Interviewer: The target is the halobacterial universal stress protein UspA, or a domain of it: MQFLVGTDSVHTTAAICDYLERRATPEDDVSVIAAFPADDRVVRRDGQEALNVAPVRLATVGSVETDLREGEPAPVLLEAAAEVDADEIVVGSRGGTSGSDVGVGSTTRDLLEAASWPVVVVPIPELD

The starting design is an 85-residue minibinder: SRIRRKLAEGFLKAAGLEGNPEDEKEARKFFEELVEAAAKAESREEAKRILKEYFRKYPQYAEFFGGDGERFIEATASWFYRKLR

Structure prediction before any mutation:
Amino acid sequence: MQFLVGTDSVHTTAAICDYLERRATPEDDVSVIAAFPADDRVVRRDGQEALNVAPVRLATVGSVETDLREGEPAPVLLEAAAEVDADEIVVGSRGGTSGSDVGVGSTTRDLLEAASWPVVVVPIPELD
Amino acid sequence: SRIRRKLAEGFLKAAGLEGNPEDEKEARKFFEELVEAAAKAESREEAKRILKEYFRKYPQYAEFFGGDGERFIEATASWFYRKLR
């Protein structure tokens, strides 16, 4: 299978990798994408740090590729899924941002409304 | 072992050093030593301590995971300990 992963933090990547380790086989491929807004060096850096977790955590899972892309998260993920002919998209239940006390984060909600692929949502525990 | 070698290759890929022969050789030695040392850990806490010690010695490798590598270590040490058993 070809998995497409969206992430924005080290914590989110680690949780998704826990899921993939139980589901993916050595014959599967994983593409991991982090998006960042133009001119936002902090989000760009956080995205790269998040991506760097995946090659380590998925070292025994098939092929792992990472990519850091400028743009809005949901459009970026949908474009990447089409590019790799993904079998499913994997994202966290929410990002680590404030203002989301209950429910699914905005990127995940946008994906669920627009995606033509199965979307797997991995629970992301809140941090203090 | 084969798992240990794959983990070291995963670190090299994360660091973006694959394909640079001189940097790759030095980094490979570091990550192989880190993985071998972590494989001897007897607890999650010891594995965390080993990762912190190695990244402190070579902070340039910690920076790929953010600052002194602490977020990566906190997110990965327990998994790392289990994977190497």
């Amino acid at each position: 299978m070809q998995f497409l992963v969206g992430t924005d933090s080290v914590h989110t990547t680690a949780a998704i990798c826990d899921y993939l380790e139980r589901r993916a086989t050595p014959e599967d491929d994983v593409s991991v994408i982090a998006a960042f807004p133009a001119d936002d060096r902090v989000v760009r850096r956080d995205g790269q740090e998040a991506l760097n977790v995946a090659p380590v955590r998925l070292a025994t899972v098939g092929s792992v590729e990472t990519d850091l892309r400028e743009g809005e998260p949901a459009p970026v993920l949908l474009e990447a899924a089409a590019e790799v002919d993904a079998d499913e998209i994997v994202v966290g239940s929410r990002g680590g941002t404030s203002g989301s006390d209950v429910g699914v984060g905005s990127t995940t909600r946008d994906l669920l409304e627009a995606a033509s692929w199965p979307v797997v949502v991995v629970p992301i525990p809140e941090l203090d | 072992s084969r798992i240990r070698r794959k983990l070291a290759e995963g670190f090299l890929k994360a660091a973006g050093l694959e394909g640079n022969p001189e940097d790759e050789k030095e980094a490979r030695k570091f990550f192989e030593e880190l993985v071998e040392a972590a494989a001897k850990a007897e607890s999650r806490e010891e594995a965390k301590r080993i990762l912190k010690e190695y990244f402190r010695k070579y902070p340039q490798y910690a920076e790929f995971f953010g600052g002194d590598g602490e977020r990566f270590i906190e997110a990965t040490a327990s998994w790392f300990y289990r994977k190497l058993r």

Where do they meet?

Designer: Mainly along a target helix carrying Asn52, Val53, Pro55, Val56, Arg57 and Thr60, a hydrophobic patch with polar edges. Binder helices 1, 4 and 5 cover it. All structures and binding effects here are predictions and may be mistaken.

Interviewer: How is recognition affected by tyrosine in place of binder Phe65 and methionine in place of Phe72?

Designer: Phe65 rests against target Asn52 and Val56, and Phe72 against Val53. Predicted recognition suffers greatly. Tyr65 only grazes Asn52, although Met72 reaches both valines. The added hydroxyl may be hard to bury, but either substitution could be responsible.

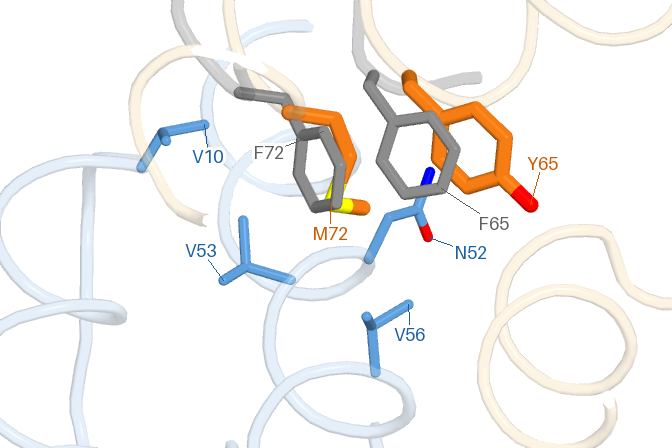
Tyr65 and Met72 replace phenylalanines near target Asn52, Val53 and Val56, with old side chains gray, new ones orange and target residues blue. The close-ups each come from a single predicted structure, whose polar contacts are dashed; the discussion ignores those that don't recur across predictions.

Interviewer: If I put isoleucine in place of binder Lys13, aspartate in place of Ala14 and arginine in place of Lys83, does binding go down?

Designer: Lys13 touches target Pro55 and hydrogen-bonds to the Val64 backbone, Ala14 sits against Asn52 and Pro55, and Lys83 bonds with Glu21 and Thr60. Yes, predicted binding drops sharply. No reliable bound arrangement emerges, so contacts cannot identify the cause.

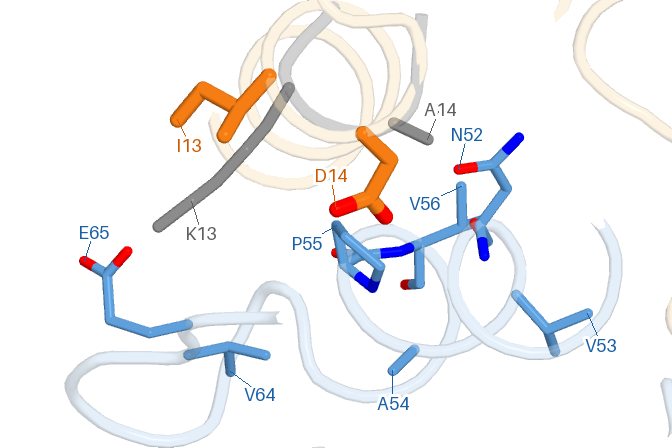
The Asp14 and Ile13 substitutions, overlaid on the earlier pose near target Asn52, Pro55 and Val64.

Interviewer: Which direction does binding move with serine in place of Gly67 and histidine in place of Lys83?

Designer: Gly67, in a binder loop, brushes target Glu49, while Lys83 forms a salt bridge with Glu21 and a hydrogen bond to Thr60. The prediction moves downward. Ser67 makes no lasting contact, and His83 hydrogen-bonds to Glu21 but loses Thr60, perhaps through its shorter reach.

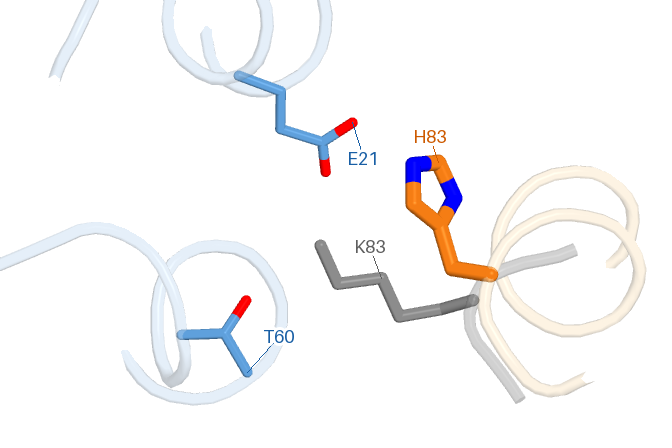
Histidine in place of Lys83, beside target Glu21 and Thr60.

Interviewer: How does a mutant with isoleucine in place of Phe11 compare with the baseline, our best design so far?

Designer: That is still the starting design, where Phe11 on helix 1 leans on target Val56. The mutant is predicted to bind far more weakly. Ile11 still touches Val56, so the contacts don't explain it. Possibly the smaller, branched side chain supports the binder's helices less well.

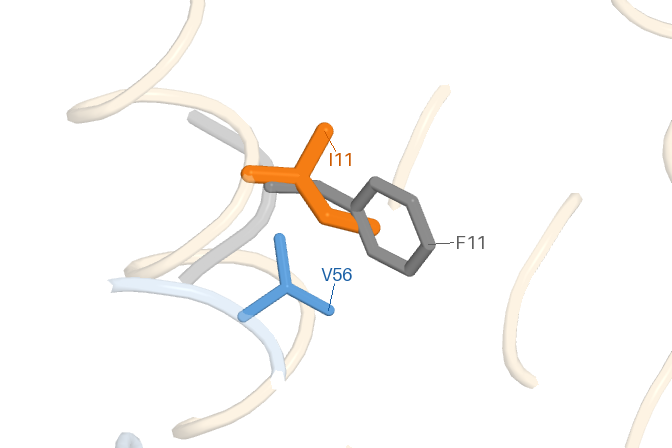
Isoleucine in place of Phe11, beside target Val56.

Interviewer: Should histidine in place of Lys83, on its own, bind worse than the baseline?

Designer: This is the helix 5 lysine linking target Glu21 and Thr60. Yes, it is predicted to be worse. Histidine again keeps only a hydrogen bond to Glu21, so the loss needs no loop substitution. Lysine's length and positive charge probably serve both partners better than a short, mostly neutral ring.

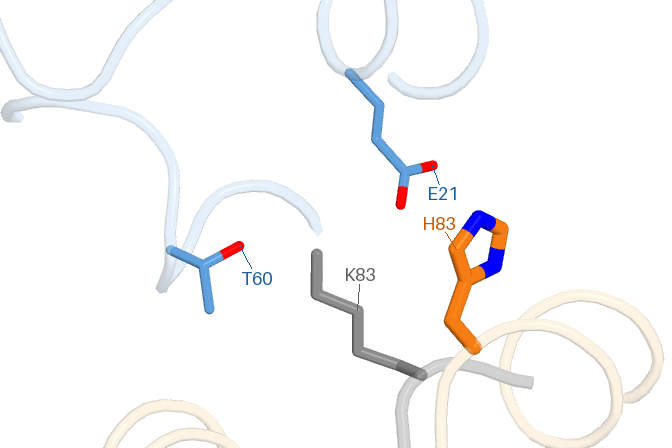
The lone His83 substitution, with target Glu21 and Thr60.

Interviewer: What is the expected effect of isoleucine in place of binder Phe11, tyrosine in place of Ala14 and valine in place of Ala75?

Designer: Phe11 meets target Val56, the binder's Ala14 meets Asn52 and Pro55, and Ala75 makes a backbone hydrogen bond to Arg57. Binding is expected to diminish greatly, and the binder cannot be placed with confidence. Ile11 is already harmful alone, and tyrosine may crowd a space suited to alanine.

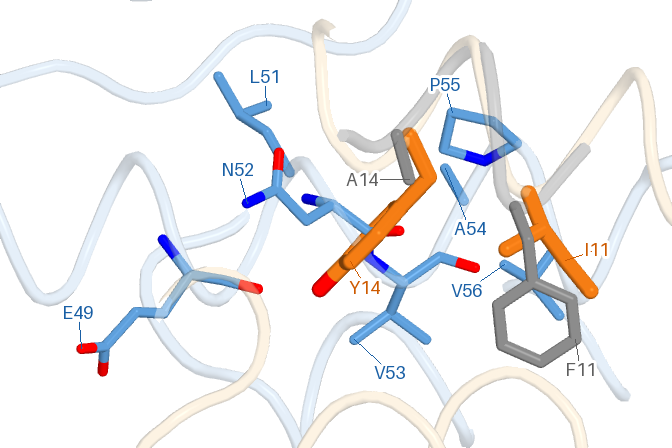
The Tyr14 and Ile11 substitutions, overlaid on the earlier pose near target Asn52, Pro55 and Val56.

Interviewer: What happens to recognition with just aspartate in place of binder Ala14?

Designer: That alanine's methyl group nestles against target Asn52 and Pro55. Predicted recognition suffers badly, with no dependable model of the complex. A larger, charged group would probably have to shed water here without a compensating partner.

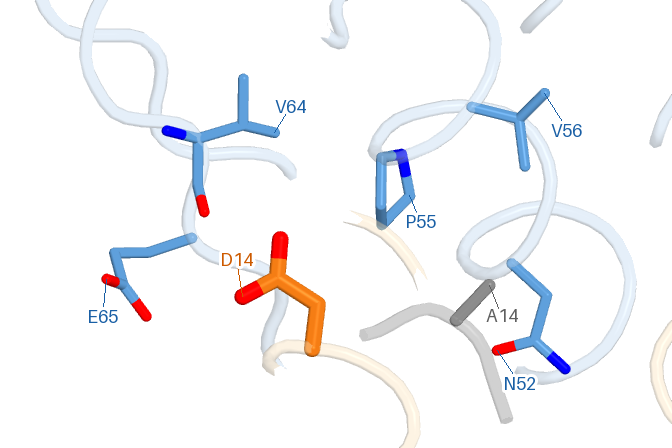
Aspartate in place of binder Ala14, overlaid on the earlier pose near target Asn52, Pro55 and Val56.

Interviewer: If I introduce isoleucine in place of Phe64, does binding go down?

Designer: Phe64, on helix 4, hydrogen-bonds through its backbone to target Asn52. No, predicted binding goes up, and this becomes the baseline. Ile64 keeps the same bond, which needs no aromatic ring. The contacts leave the gain unexplained, though a better local fit is possible.

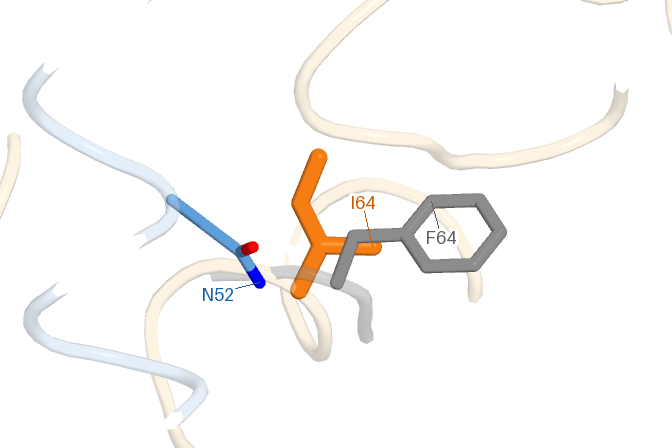
Isoleucine in place of Phe64, beside target Asn52.

Interviewer: Which way does binding move with tyrosine in place of both Lys6 and Ile64?

Designer: Lys6 lies against target Thr60, and Ile64 holds that backbone bond to Asn52. Computed binding moves downward. Tyr6 touches target Ala59 instead, while Tyr64 keeps the bond. Either leaving Thr60 or restoring a ring at position 64 might account for it.

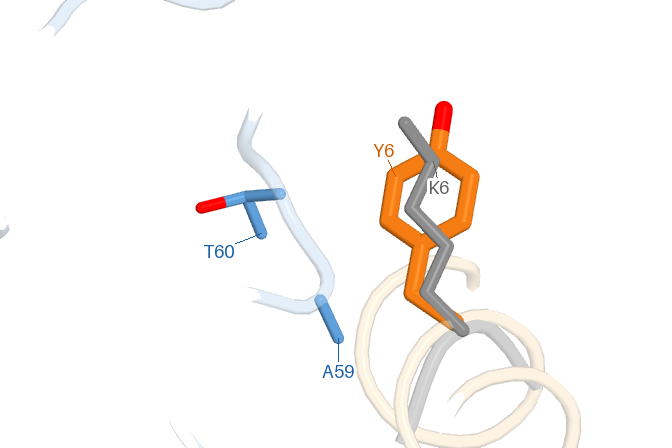
Tyrosine in place of Lys6, near target Ala59 and Thr60.

Interviewer: Describe how glutamate in place of Phe65 compares with the baseline.

Designer: Phe65 now covers target Asn52, Val53 and Val56. The mutant is modelled as binding much more weakly. Glu65 abandons all three for target Gln48, and nearby contacts rearrange. As with the earlier tyrosine, this suggests the patch prefers a wholly nonpolar partner.

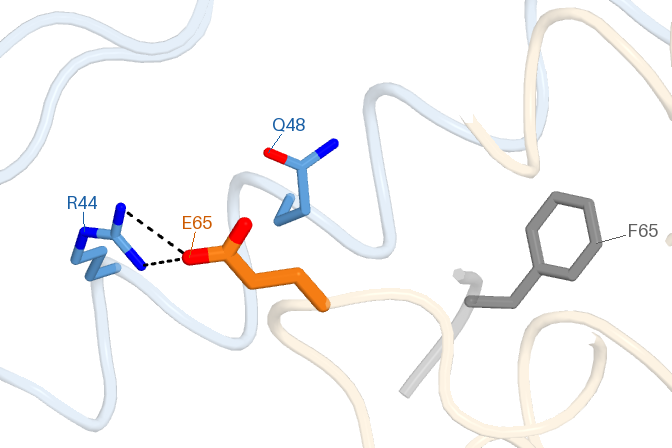
Glutamate in place of Phe65 near target Arg44 and Gln48, with the old binder overlaid on the new pose.

Interviewer: What should I expect from aspartate in place of both Ala75 and Thr76, with phenylalanine in place of Trp79?

Designer: All lie on helix 5. Ala75 skims the target's Ala14, Arg57 and Leu127, and Thr76 touches Arg57. Trp79 rests on Val56 and Arg57 and hydrogen-bonds to Glu21. The combination is expected to enhance binding, and all three join the baseline.

Asp75 hydrogen-bonds to target His11 and touches target Ala14, Asp76 forms a salt bridge with Arg57, and Phe79 stays against that arginine. Binder Phe80 takes over Val56 from Phe65, while binder Arg71 and Lys83 lose their salt bridges. The new polar pairings plausibly outweigh those losses, but no single substitution can be credited.

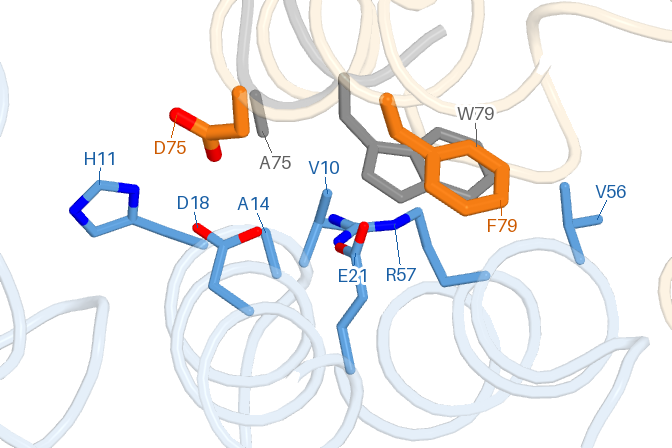
The Phe79 and Asp75 substitutions, with target His11, Ala14, Glu21 and Arg57.

Interviewer: How does recognition respond to proline in place of Arg71 and glycine in place of Asp75?

Designer: Arg71 now lies across target Val10, His11 and Leu127, and Asp75 also holds His11. Predicted recognition suffers severely. Pro71 hardly reaches Val10, and Gly75 makes only a backbone bond to target Arg57. Both leave His11, and both tend to destabilise helices, which may compound the loss.

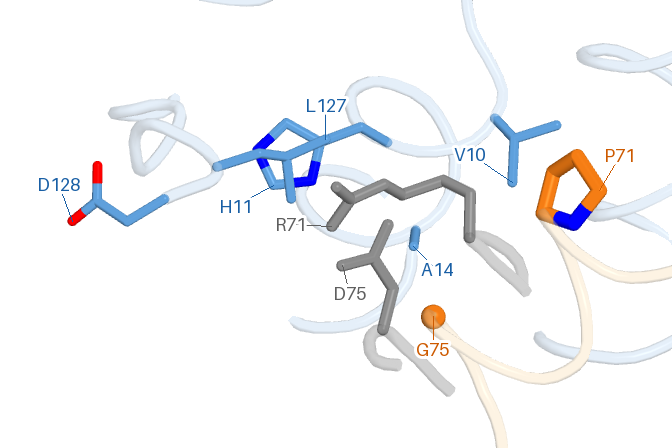
The Pro71 and Gly75 substitutions, near target Val10, His11 and Leu127.

Interviewer: Does binding go down with arginine in place of Glu63, proline in place of Phe72 and leucine in place of Arg82?

Designer: Glu63 grazes target Glu49, Phe72 covers Val53, and Arg82 pairs with Glu21 while lying near the like-charged Arg57. Yes, predicted binding drops steeply, leaving no trustworthy pose. A proline disrupting helix 5 is a reasonable suspect, though it is not isolated.

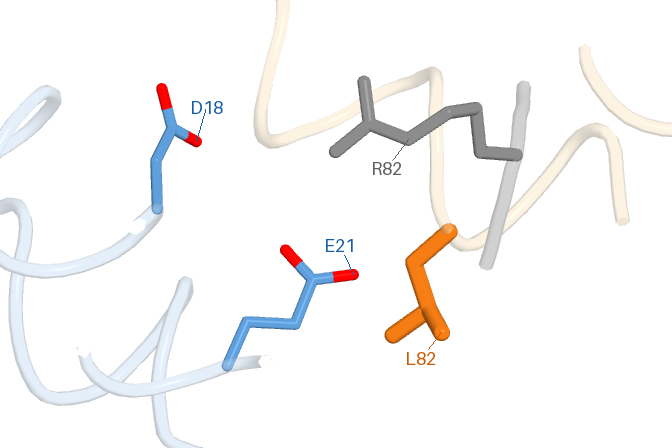
Leucine in place of Arg82, overlaid on the earlier pose near target Asp18 and Glu21.

Interviewer: Where does binding move with glutamate in place of Lys25 and leucine in place of Ala38?

Designer: Both sit on helix 2, without stable target contacts. Predicted binding moves upward, and both enter the baseline. Neither new residue engages the target. Elsewhere, binder Phe65 regains target Val56, and binder Lys13 loses a salt bridge to target Glu65. The benefit is presumably indirect, perhaps through packing within the binder.

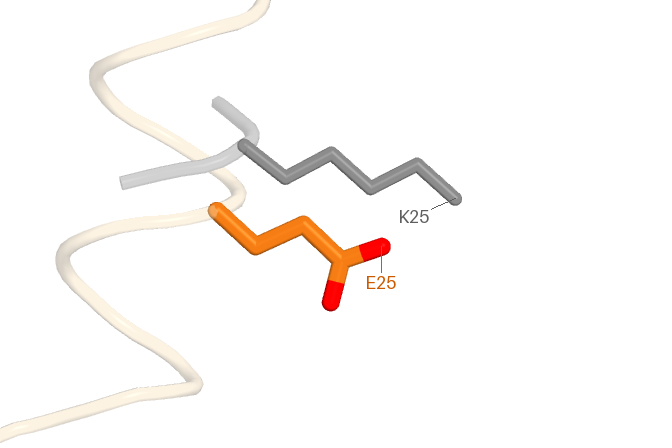
Glutamate in place of Lys25, with no target residue near enough to show.

Interviewer: How does the mutant with glutamate in place of Arg82 compare?

Designer: Arg82 now forms salt bridges with target Asp18 and Glu21, still close to Arg57. The mutant is predicted to bind about as well as the baseline, which keeps arginine. Glu82 has no persistent partner. Perhaps those bridges add little, or relief from repulsion by Arg57 offsets their loss.

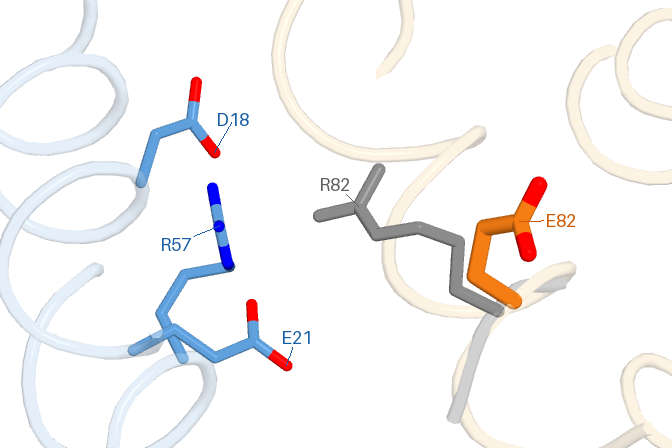
Glutamate in place of Arg82, near target Asp18, Glu21 and Arg57.

Interviewer: Should arginine in place of Lys13, with leucine in place of Phe72, bind worse?

Designer: Lys13 holds target Pro55 and the Val64 backbone, and Phe72 sits on Val53. Yes, far worse by prediction. Arg13 preserves both contacts, whereas Leu72 loses steady hold of the target. That points toward the missing ring, although arginine may contribute.

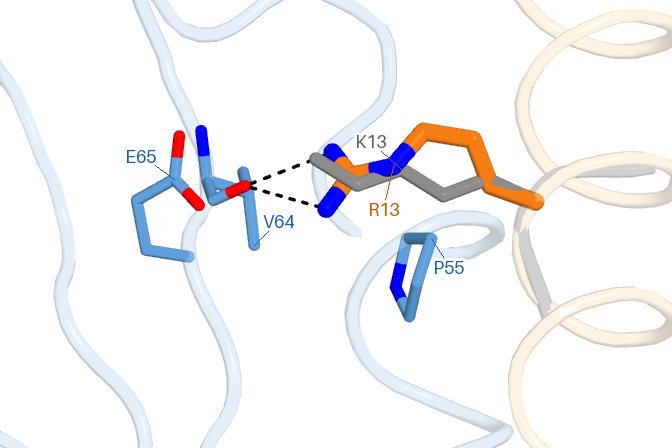
Arginine in place of Lys13, near target Pro55, Val64 and Glu65.

Interviewer: Which design comes out best overall?

Designer: The one carrying Glu25, Leu38, Ile64, Asp75, Asp76 and Phe79. It is predicted to bind far better than the start, with a confidently modelled interface: SRIRRKLAEGFLKAAGLEGNPEDEEEARKFFEELVEALAKAESREEAKRILKEYFRKYPQYAEIFGGDGERFIEDDASFFYRKLR

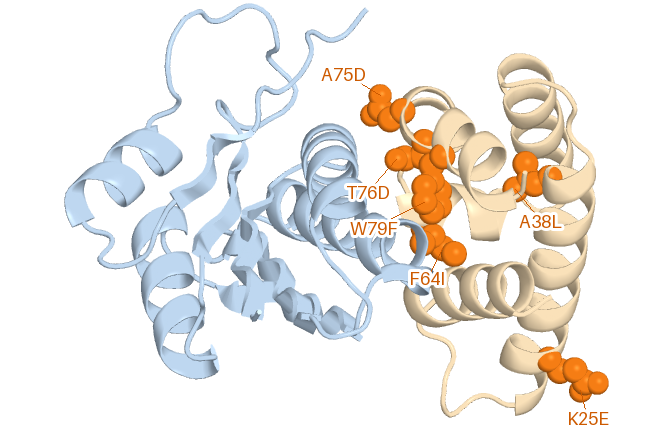
The final complex, with the target pale blue, the binder pale orange and side chains that differ from the start as orange spheres.

Interviewer: So what does this target want from a binder?

Designer: The predictions favor phenylalanines at binder positions 11, 65 and 72 over target Val53 and Val56, and a small alanine at 14 against Asn52. Position 64 bonds to Asn52 through its backbone and does better with isoleucine than phenylalanine.

Around that core, they favor a long, positive lysine at 83 reaching target Thr60 and, as a group, Asp75, Asp76 and Phe79 facing target His11 and Arg57. Binder Lys6, Lys13 and Arg71 add edge contacts whose individual worth is untested, while the salt bridges at 82 look dispensable.

They disfavor negative charge at binder positions 14 and 65, isoleucine at 11 and histidine at 83. From combined substitutions only, they also argue against losing the ring at 72 or putting proline or glycine into helix 5.